Client: What is the target?

Consultant: VapC, a bacterial ribonuclease: MTVLADTSVWIDHWQRGNPRLAQLLEGSAVVIHPFVLGEIALGHVTARAEVLADLATLESPRVAEHDEVLALIERRRLWGRGIGWVDAHLLASALLDRIRLWTLDARLARVARELGAAA

Client: I'm starting from this nanobody: DVQLVESGGGVVQPGGSLRLSCVASGYTRLIRSTGWYRQAPGKEREKVAHITSGGITNYADSAKGRFTISRDESKNTVYLQMNSLRPEDTAAYYCRANLYFRTRPYWGQGTLVTVSS

Predicted structure:
């Protein structure tokens, strides 16, 4: 099963190791969203060149257009749920490509389950 | 997550040879590189050699010409062939793996090499 892992999952993996992520990576079942890559690139990353090179080998899902994300927010009433703009983009991409979003953030995970997009 | 188990250490006389083995298990397809490090009593751990998943090798100056690192992919094993051993090679030898998508290395438990008369 192909999974879109958000920034929280990647940080957990680097800090503590994440066996589920390792298994999915070994099976080539992980995609990275360009906005997740952007968030990682803005952070303080140990072994930065190696991390970014590794992430560049992963496939990316389609990125929803701005208006598509706004429409999703309105249609599914995503406002006021404690999720951000990048989170909404991740949800939109997961729905577009029919893949599952994996996050350690409880609020985003709940929204993903309600949309049928939770990993 | 990988686990690394070293073997092949022992006691040899100067000029002798030993072959160390490091067997990897777990998510071994994620291994970027495997290397041998050593630590003599009272000294800092130092690199001896490493080999990448693509087969590129690198040696510390103290090991060049005497030690050879190699890999058997079918056994998930990396070897260190040590020839012309000297008393200065006496140390605990550790296998270290770096994985793709991880920032910290994995270490084995070590195997002891003693070179003495």
């Amino acid at each position: 099963m192909t999974v879109l892992a958000d920034t929280s999952v990647w940080i957990d993996h680097w800090q503590r190791g994440n066996p589920r992520l390792a298994q999915l990576l070994e099976g080539s079942a992980v995609v990275i969203h360009p906005f997740v890559l952007g968030e990682i690139a803005l952070g303080h990353v140990t072994a930065r060149a190696e991390v970014l090179a590794d992430l560049a080998t992963l496939e990316s899902p389609r990125v929803a257009e701005h208006d598509e994300v706004l429409a999703l927010i309105e249609r599914r009433r995503l406002w006021g749920r404690g999720i951000g703009w990048v989170d909404a983009h991740l949800l939109a991409s997961a729905l577009l490509d029919r893949i599952r979003l994996w996050t350690l953030d409880a609020r985003l995970a709940r929204v993903a389950r309600e949309l049928g997009a939770a990993a | 997550d990988v686990q690394l188990v070293e073997s092949g250490g022992g006691v040899v006389q100067p000029g002798g040879s030993l072959r160390l083995s490091c067997v990897a298990s777990g998510y071994t397809r994620l291994i970027r590189s495997t290397g041998w490090y050593r630590q003599a009593p009272g000294k800092e751990r130092e690199k001896v050699a490493h080999i990448t998943s693509g087969g590129i090798t690198n040696y510390a100056d103290s090991a060049k010409g005497r030690f050879t690192i190699s890999r058997d992919e079918s056994k998930n094993t990396v070897y260190l062939q040590m020839n012309s051993l000297r008393p200065e090679d006496t140390a605990a030898y550790y296998c270290r793996a770096n994985l793709y998508f991880r920032t910290r290395p994995y270490w084995g438990q070590g195997t002891l090499v003693t070179v003495s008369s």

Where does it sit?

Consultant: On a mostly helical site, where the target offers aromatic Trp10, His13 and Trp14, aliphatic Ala22, Leu25, Leu55 and Leu58, and acidic Glu26, Glu50 and Asp54. Numbering is sequential along each chain, without an antibody scheme. All structures and outcomes here are computed predictions about the interface, not measurements.

Client: I'll compare each trial with the parent, the best design so far. Does changing the binder's arginine 104 to tryptophan, in CDR3, make binding worse?

Consultant: Yes, it is predicted to be worse. Arg104 hydrogen-bonds to the backbone of the target's Gln15, whereas tryptophan lies against Trp14 and Gly17. The binder's Arg102 also loses its hydrogen bonds to the target's His13 and Trp14 backbone, so the new packing may not repay the polar losses.

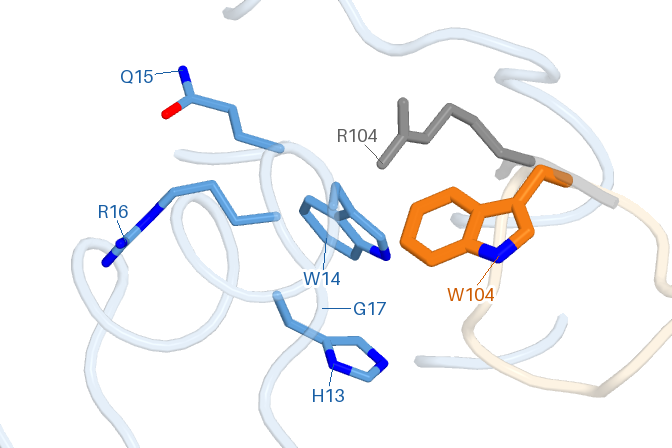
Arginine 104 to tryptophan near His13, Trp14, Gln15 and Gly17, with the old side chain gray, the new orange and target residues blue. Dashes in these pictures mark polar contacts in a single prediction; some don't hold up in repeat predictions, and the text doesn't count them.

Client: Do tyrosine 100 to phenylalanine and threonine 103 to isoleucine, both in CDR3, disrupt association?

Consultant: No, predicted association is about the same, so the parent stays. Either ring at 100 rests against the target's Asp54. Ile103 keeps threonine's contact with the target's Trp14 and adds Thr46 and Val51, but the binder's Phe101 loses touch with Leu55. Gains and losses may cancel.

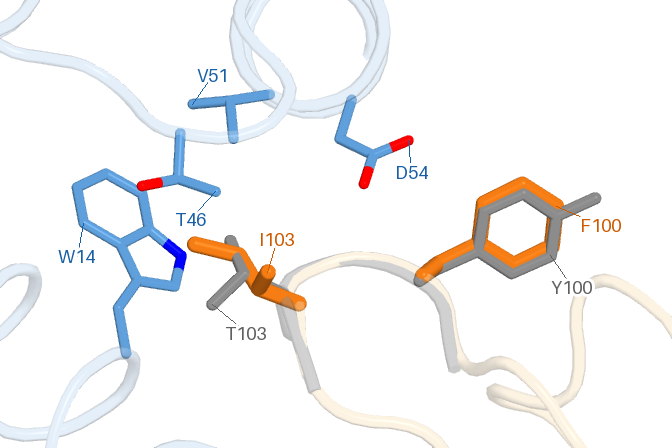
Tyrosine 100 to phenylalanine and threonine 103 to isoleucine, with the target's Trp14, Thr46, Val51 and Asp54.

Client: Is threonine 28 to alanine, in CDR1, harmful or helpful?

Consultant: Roughly neutral in the prediction, and it isn't kept. Thr28 makes a backbone hydrogen bond with the target's Glu26, which alanine only grazes, and the binder's Thr103 slips off Trp14. Neither contact seems essential here.

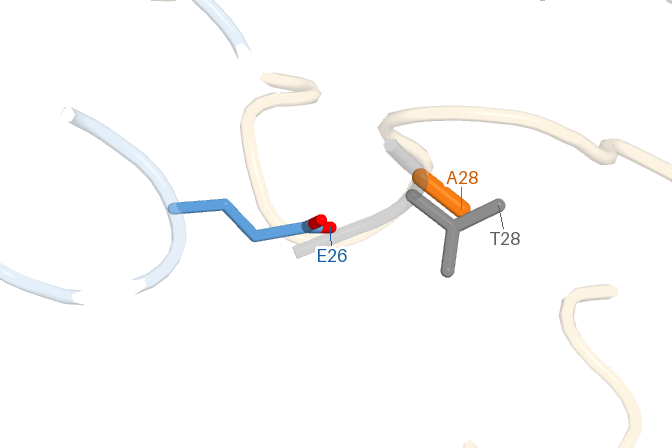
Threonine 28 to alanine beside the target's Glu26.

Client: Which way does affinity move with tyrosine 27 to glutamine, in CDR1?

Consultant: Sharply downward, by prediction. Tyr27 lies across the target's Ala22, Gln23 and Glu26, and the variant has no reliable docked structure. Glutamine probably cannot replace a broad ring against that helix.

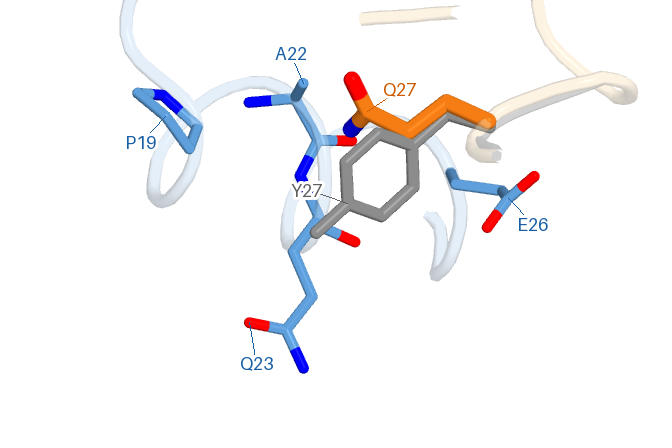
Tyrosine 27 to glutamine, overlaid on the parent's pose near the target's Ala22, Gln23 and Glu26.

Client: What is your estimate for phenylalanine 101 to isoleucine, in CDR3?

Consultant: It is expected to impair binding severely. Phe101 nestles among the target's Trp10, Leu25, Asp54, Leu55 and Leu58, with backbone hydrogen bonds to His13, Trp14 and Asp54. The variant cannot be placed confidently. Isoleucine is hydrophobic too, but shorter and branched, so shape seems to matter.

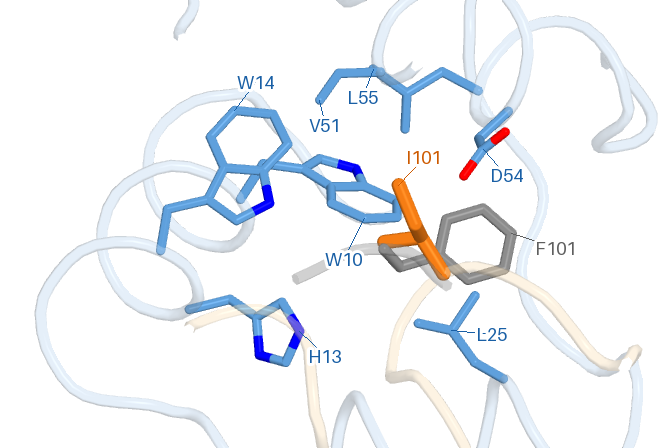
Phenylalanine 101 to isoleucine among the target's Trp10, Leu25, Asp54 and Leu55.

Client: How does tyrosine 27 to arginine affect the favourability of binding?

Consultant: Predicted favourability falls steeply. Arginine could in principle pair with the target's Glu26, yet no dependable pose emerges. As with glutamine, a flexible polar chain appears a poor replacement for the ring.

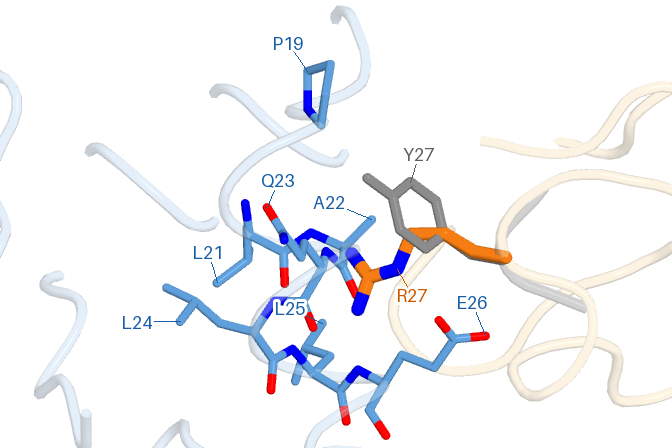
Tyrosine 27 to arginine, overlaid on the parent's pose near the target's Ala22, Gln23 and Glu26.

Client: With arginine 29 to lysine in CDR1, plus tyrosine 100 to phenylalanine, is binding worse?

Consultant: No, it is predicted to be better, and this becomes the parent. Lys29 keeps arginine's positive charge, packing and backbone hydrogen bond at the target's Glu26. Phe100 still meets Asp54, without the hydroxyl. These unchanged contacts don't explain the gain, and neither substitution can be credited alone.

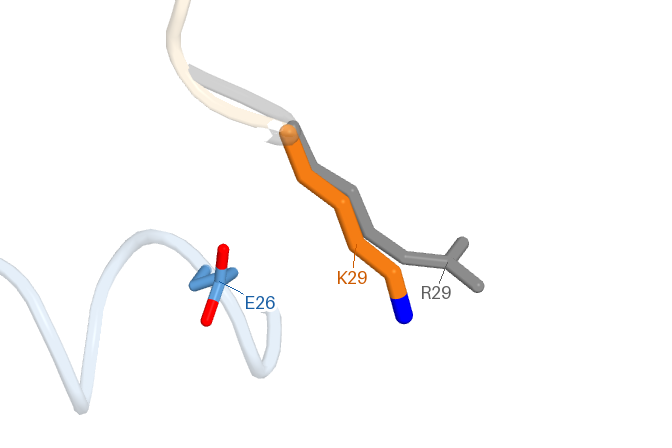
Arginine 29 to lysine beside the target's Glu26.

Client: Do tyrosine 27 to tryptophan and phenylalanine 101 to histidine disrupt association?

Consultant: Yes, badly, according to the prediction, which finds no convincing arrangement. Tryptophan is bulkier than the tyrosine on the target's Ala22 helix, and histidine puts a smaller, polar ring among Trp10 and the leucines. Either could be responsible.

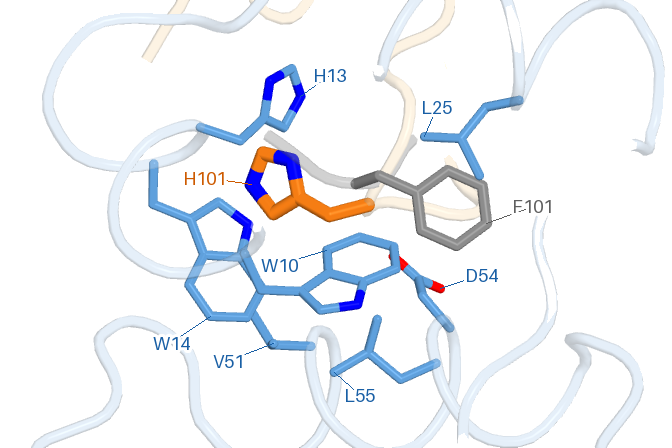
Phenylalanine 101 to histidine among the target's Trp10, Leu25, Asp54 and Leu55.

Client: Are tyrosine 27 to phenylalanine and arginine 32 to leucine, both in CDR1, harmful or helpful?

Consultant: Very harmful to the modelled complex, whose pose becomes uncertain. Position 27 loses only a hydroxyl. Arg32, however, lies against the target's Glu50 and forms a salt bridge with Asp54, which leucine cannot do. That is the likelier cause, though this pair doesn't separate them.

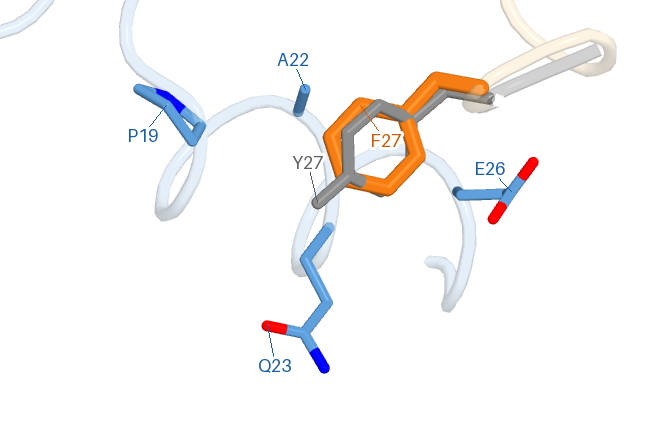
Tyrosine 27 to phenylalanine, overlaid on the parent's pose near the target's Ala22, Gln23 and Glu26.

Client: Where does affinity go with arginine 32 to leucine alone?

Consultant: Predicted affinity drops a long way, again without a trustworthy pose. The target's acidic Glu50 and Asp54 apparently need their positive partner. This substitution suffices for the previous result, leaving phenylalanine at 27 unjudged.

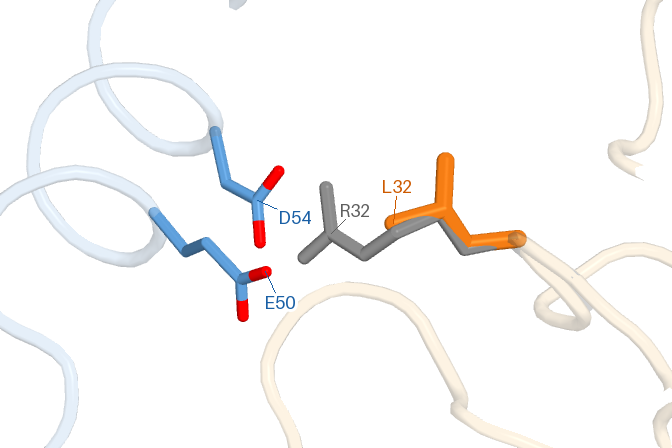
Arginine 32 to leucine, overlaid on the parent's pose by the target's Glu50 and Asp54.

Client: How would you rate arginine 32 to isoleucine, phenylalanine 101 to tyrosine and arginine 102 to serine together?

Consultant: They are expected to impair binding greatly, and docking is unresolved. Isoleucine cannot form the salt bridge to the target's Asp54, tyrosine brings a hydroxyl to a largely hydrophobic pocket, and serine lacks arginine's reach toward the His13 and Trp14 backbone. Losing Arg32 could be enough, so the others can't be judged.

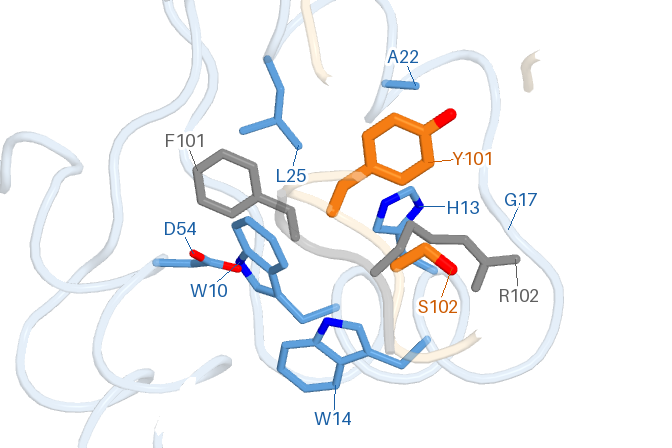
Phenylalanine 101 to tyrosine and arginine 102 to serine, overlaid on the parent's pose near the target's Trp10, His13, Trp14 and Leu25.

Client: How does leucine 30 to methionine, in CDR1, affect favourability?

Consultant: Computed favourability goes far down. Leu30 sits against the target's Ala22 and Leu25, while methionine touches Glu26 instead. The binder's Thr28 and Lys29 lose their backbone hydrogen bonds to Glu26, and Arg102 loses its bond to Trp14. Leucine's compact branching may hold the loop in position.

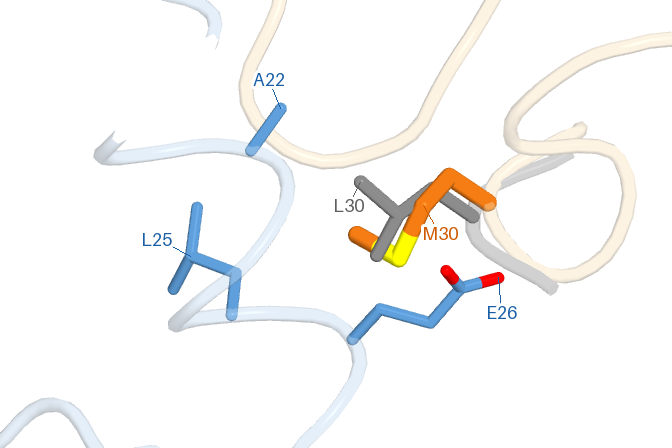
Leucine 30 to methionine near the target's Ala22, Leu25 and Glu26.

Client: Is phenylalanine 101 to isoleucine worse than the present parent?

Consultant: Yes, predicted binding is far worse, with no settled pose. Having Lys29 and Phe100 in the binder doesn't make up for removing the ring from the target's Trp10 and leucines.

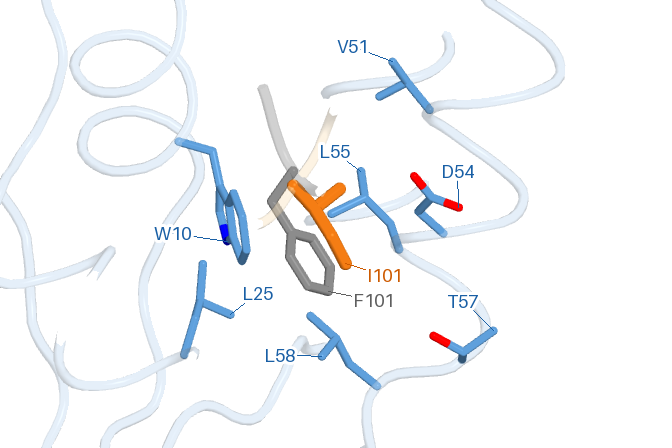
Phenylalanine 101 to isoleucine among the target's Trp10, Leu25, Leu55 and Leu58.

Client: Does arginine 102 to phenylalanine, in CDR3, disrupt association?

Consultant: No, predicted association is promoted, and this becomes the parent. Arginine's hydrogen bonds to the target's His13 and Trp14 backbone go, but the ring keeps contact with His13 and reaches Ala22. Nonpolar packing seems to outweigh those bonds, perhaps because a ring sheds water more easily than a charge does.

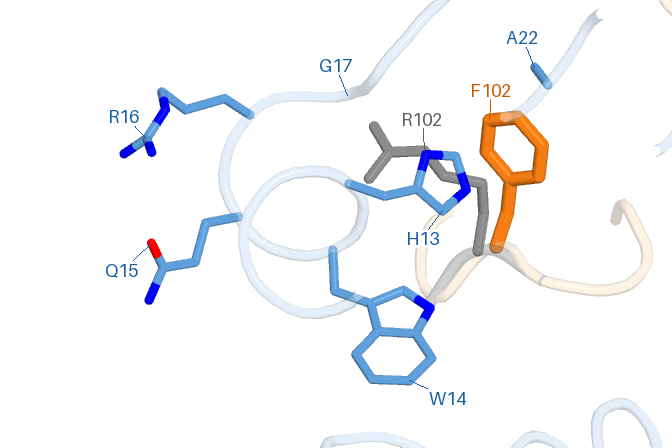
Arginine 102 to phenylalanine near the target's His13, Trp14 and Ala22.

Client: Are lysine 29 to histidine, leucine 30 to tyrosine and phenylalanine 100 to arginine harmful or helpful together?

Consultant: Strongly harmful in the prediction, with no credible docking. Histidine largely removes the charge beside the target's Glu26, tyrosine may crowd leucine's place against Leu25 and Glu26, and arginine replaces the ring on Asp54. Their separate effects are unknown.

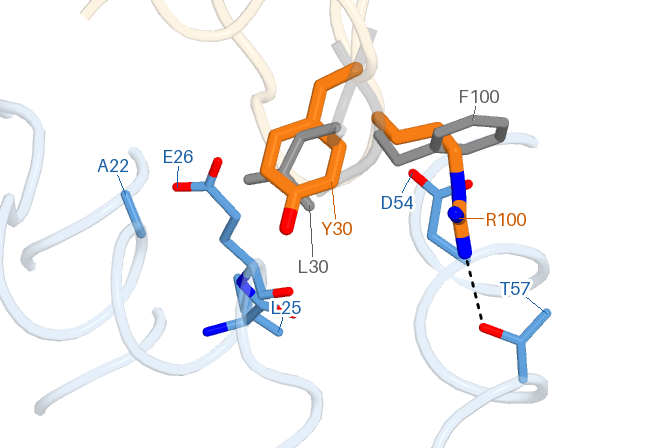
Leucine 30 to tyrosine and phenylalanine 100 to arginine, near the target's Leu25, Glu26 and Asp54.

Client: Which way does affinity move with the binder's glycine 54 to aspartate, threonine 103 to valine and arginine 104 to tryptophan?

Consultant: Upward, as predicted, and all three carry forward. Binder position 54, in CDR2, has no consistent target contact before or after. Val103 keeps the target's Trp14 but leaves Thr46. Arg104 has no stable partner in this parent, whereas tryptophan meets His13, Trp14 and Gly17. Unlike in the first trial, there are no Arg102 hydrogen bonds to lose, which may let tryptophan help, though its share isn't isolated.

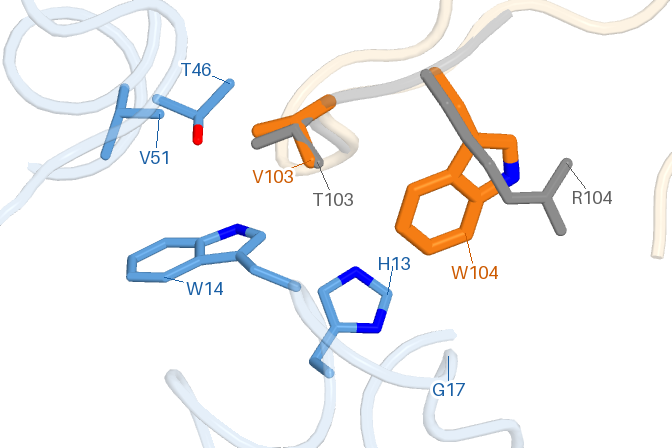
Threonine 103 to valine and arginine 104 to tryptophan, near the target's His13, Trp14, Gly17 and Thr46.

Client: What do you estimate for arginine 32 to phenylalanine?

Consultant: It likely impairs binding heavily, and the prediction cannot place the variant reliably. Like leucine, the ring offers no charge to the target's Glu50 and Asp54, so the parent stays.

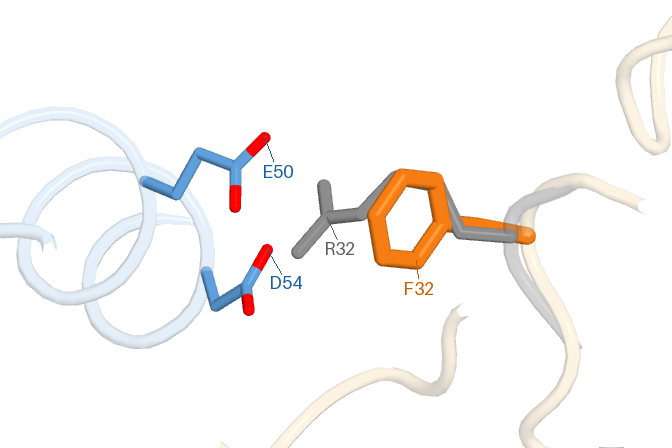
Arginine 32 to phenylalanine, overlaid on the parent's pose by the target's Glu50 and Asp54.

Client: Which design is best overall?

Consultant: The one carrying Lys29, Asp54, Phe100, Phe102, Val103 and Trp104, with a confidently modelled interface and far better predicted binding than the start: DVQLVESGGGVVQPGGSLRLSCVASGYTKLIRSTGWYRQAPGKEREKVAHITSDGITNYADSAKGRFTISRDESKNTVYLQMNSLRPEDTAAYYCRANLFFFVWPYWGQGTLVTVSS

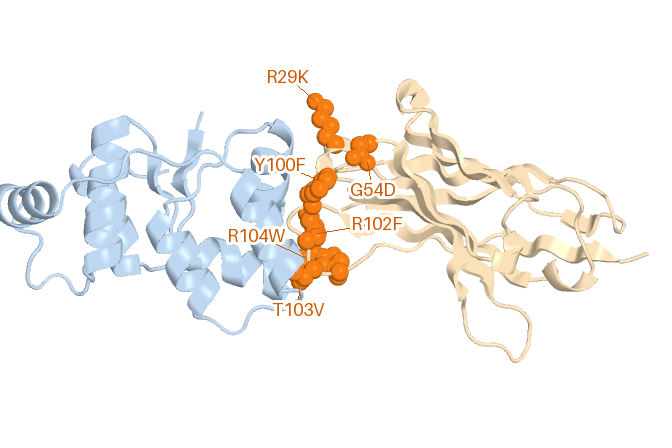
The final complex, with the target pale blue, the binder pale orange and side chains that differ from the start as orange spheres.

Client: So what does this target want?

Consultant: The predictions favor Phe101 in the target's pocket of Trp10 and leucines, and Arg32 against its Glu50 and Asp54. Along the target's Ala22 to Glu26 stretch, they favor Tyr27, Leu30 and backbone hydrogen bonding to Glu26, although position 28 tolerates alanine. Phe102 is preferred to arginine against the target's His13 and Ala22. Lys29 with Phe100 is supported only as a pair, and Val103 and Trp104 only together with the binder's Asp54.

They argue against hydrophobic residues at 32, glutamine or arginine at 27, methionine at 30, isoleucine at 101, and tryptophan alone at 104 while Arg102 remains.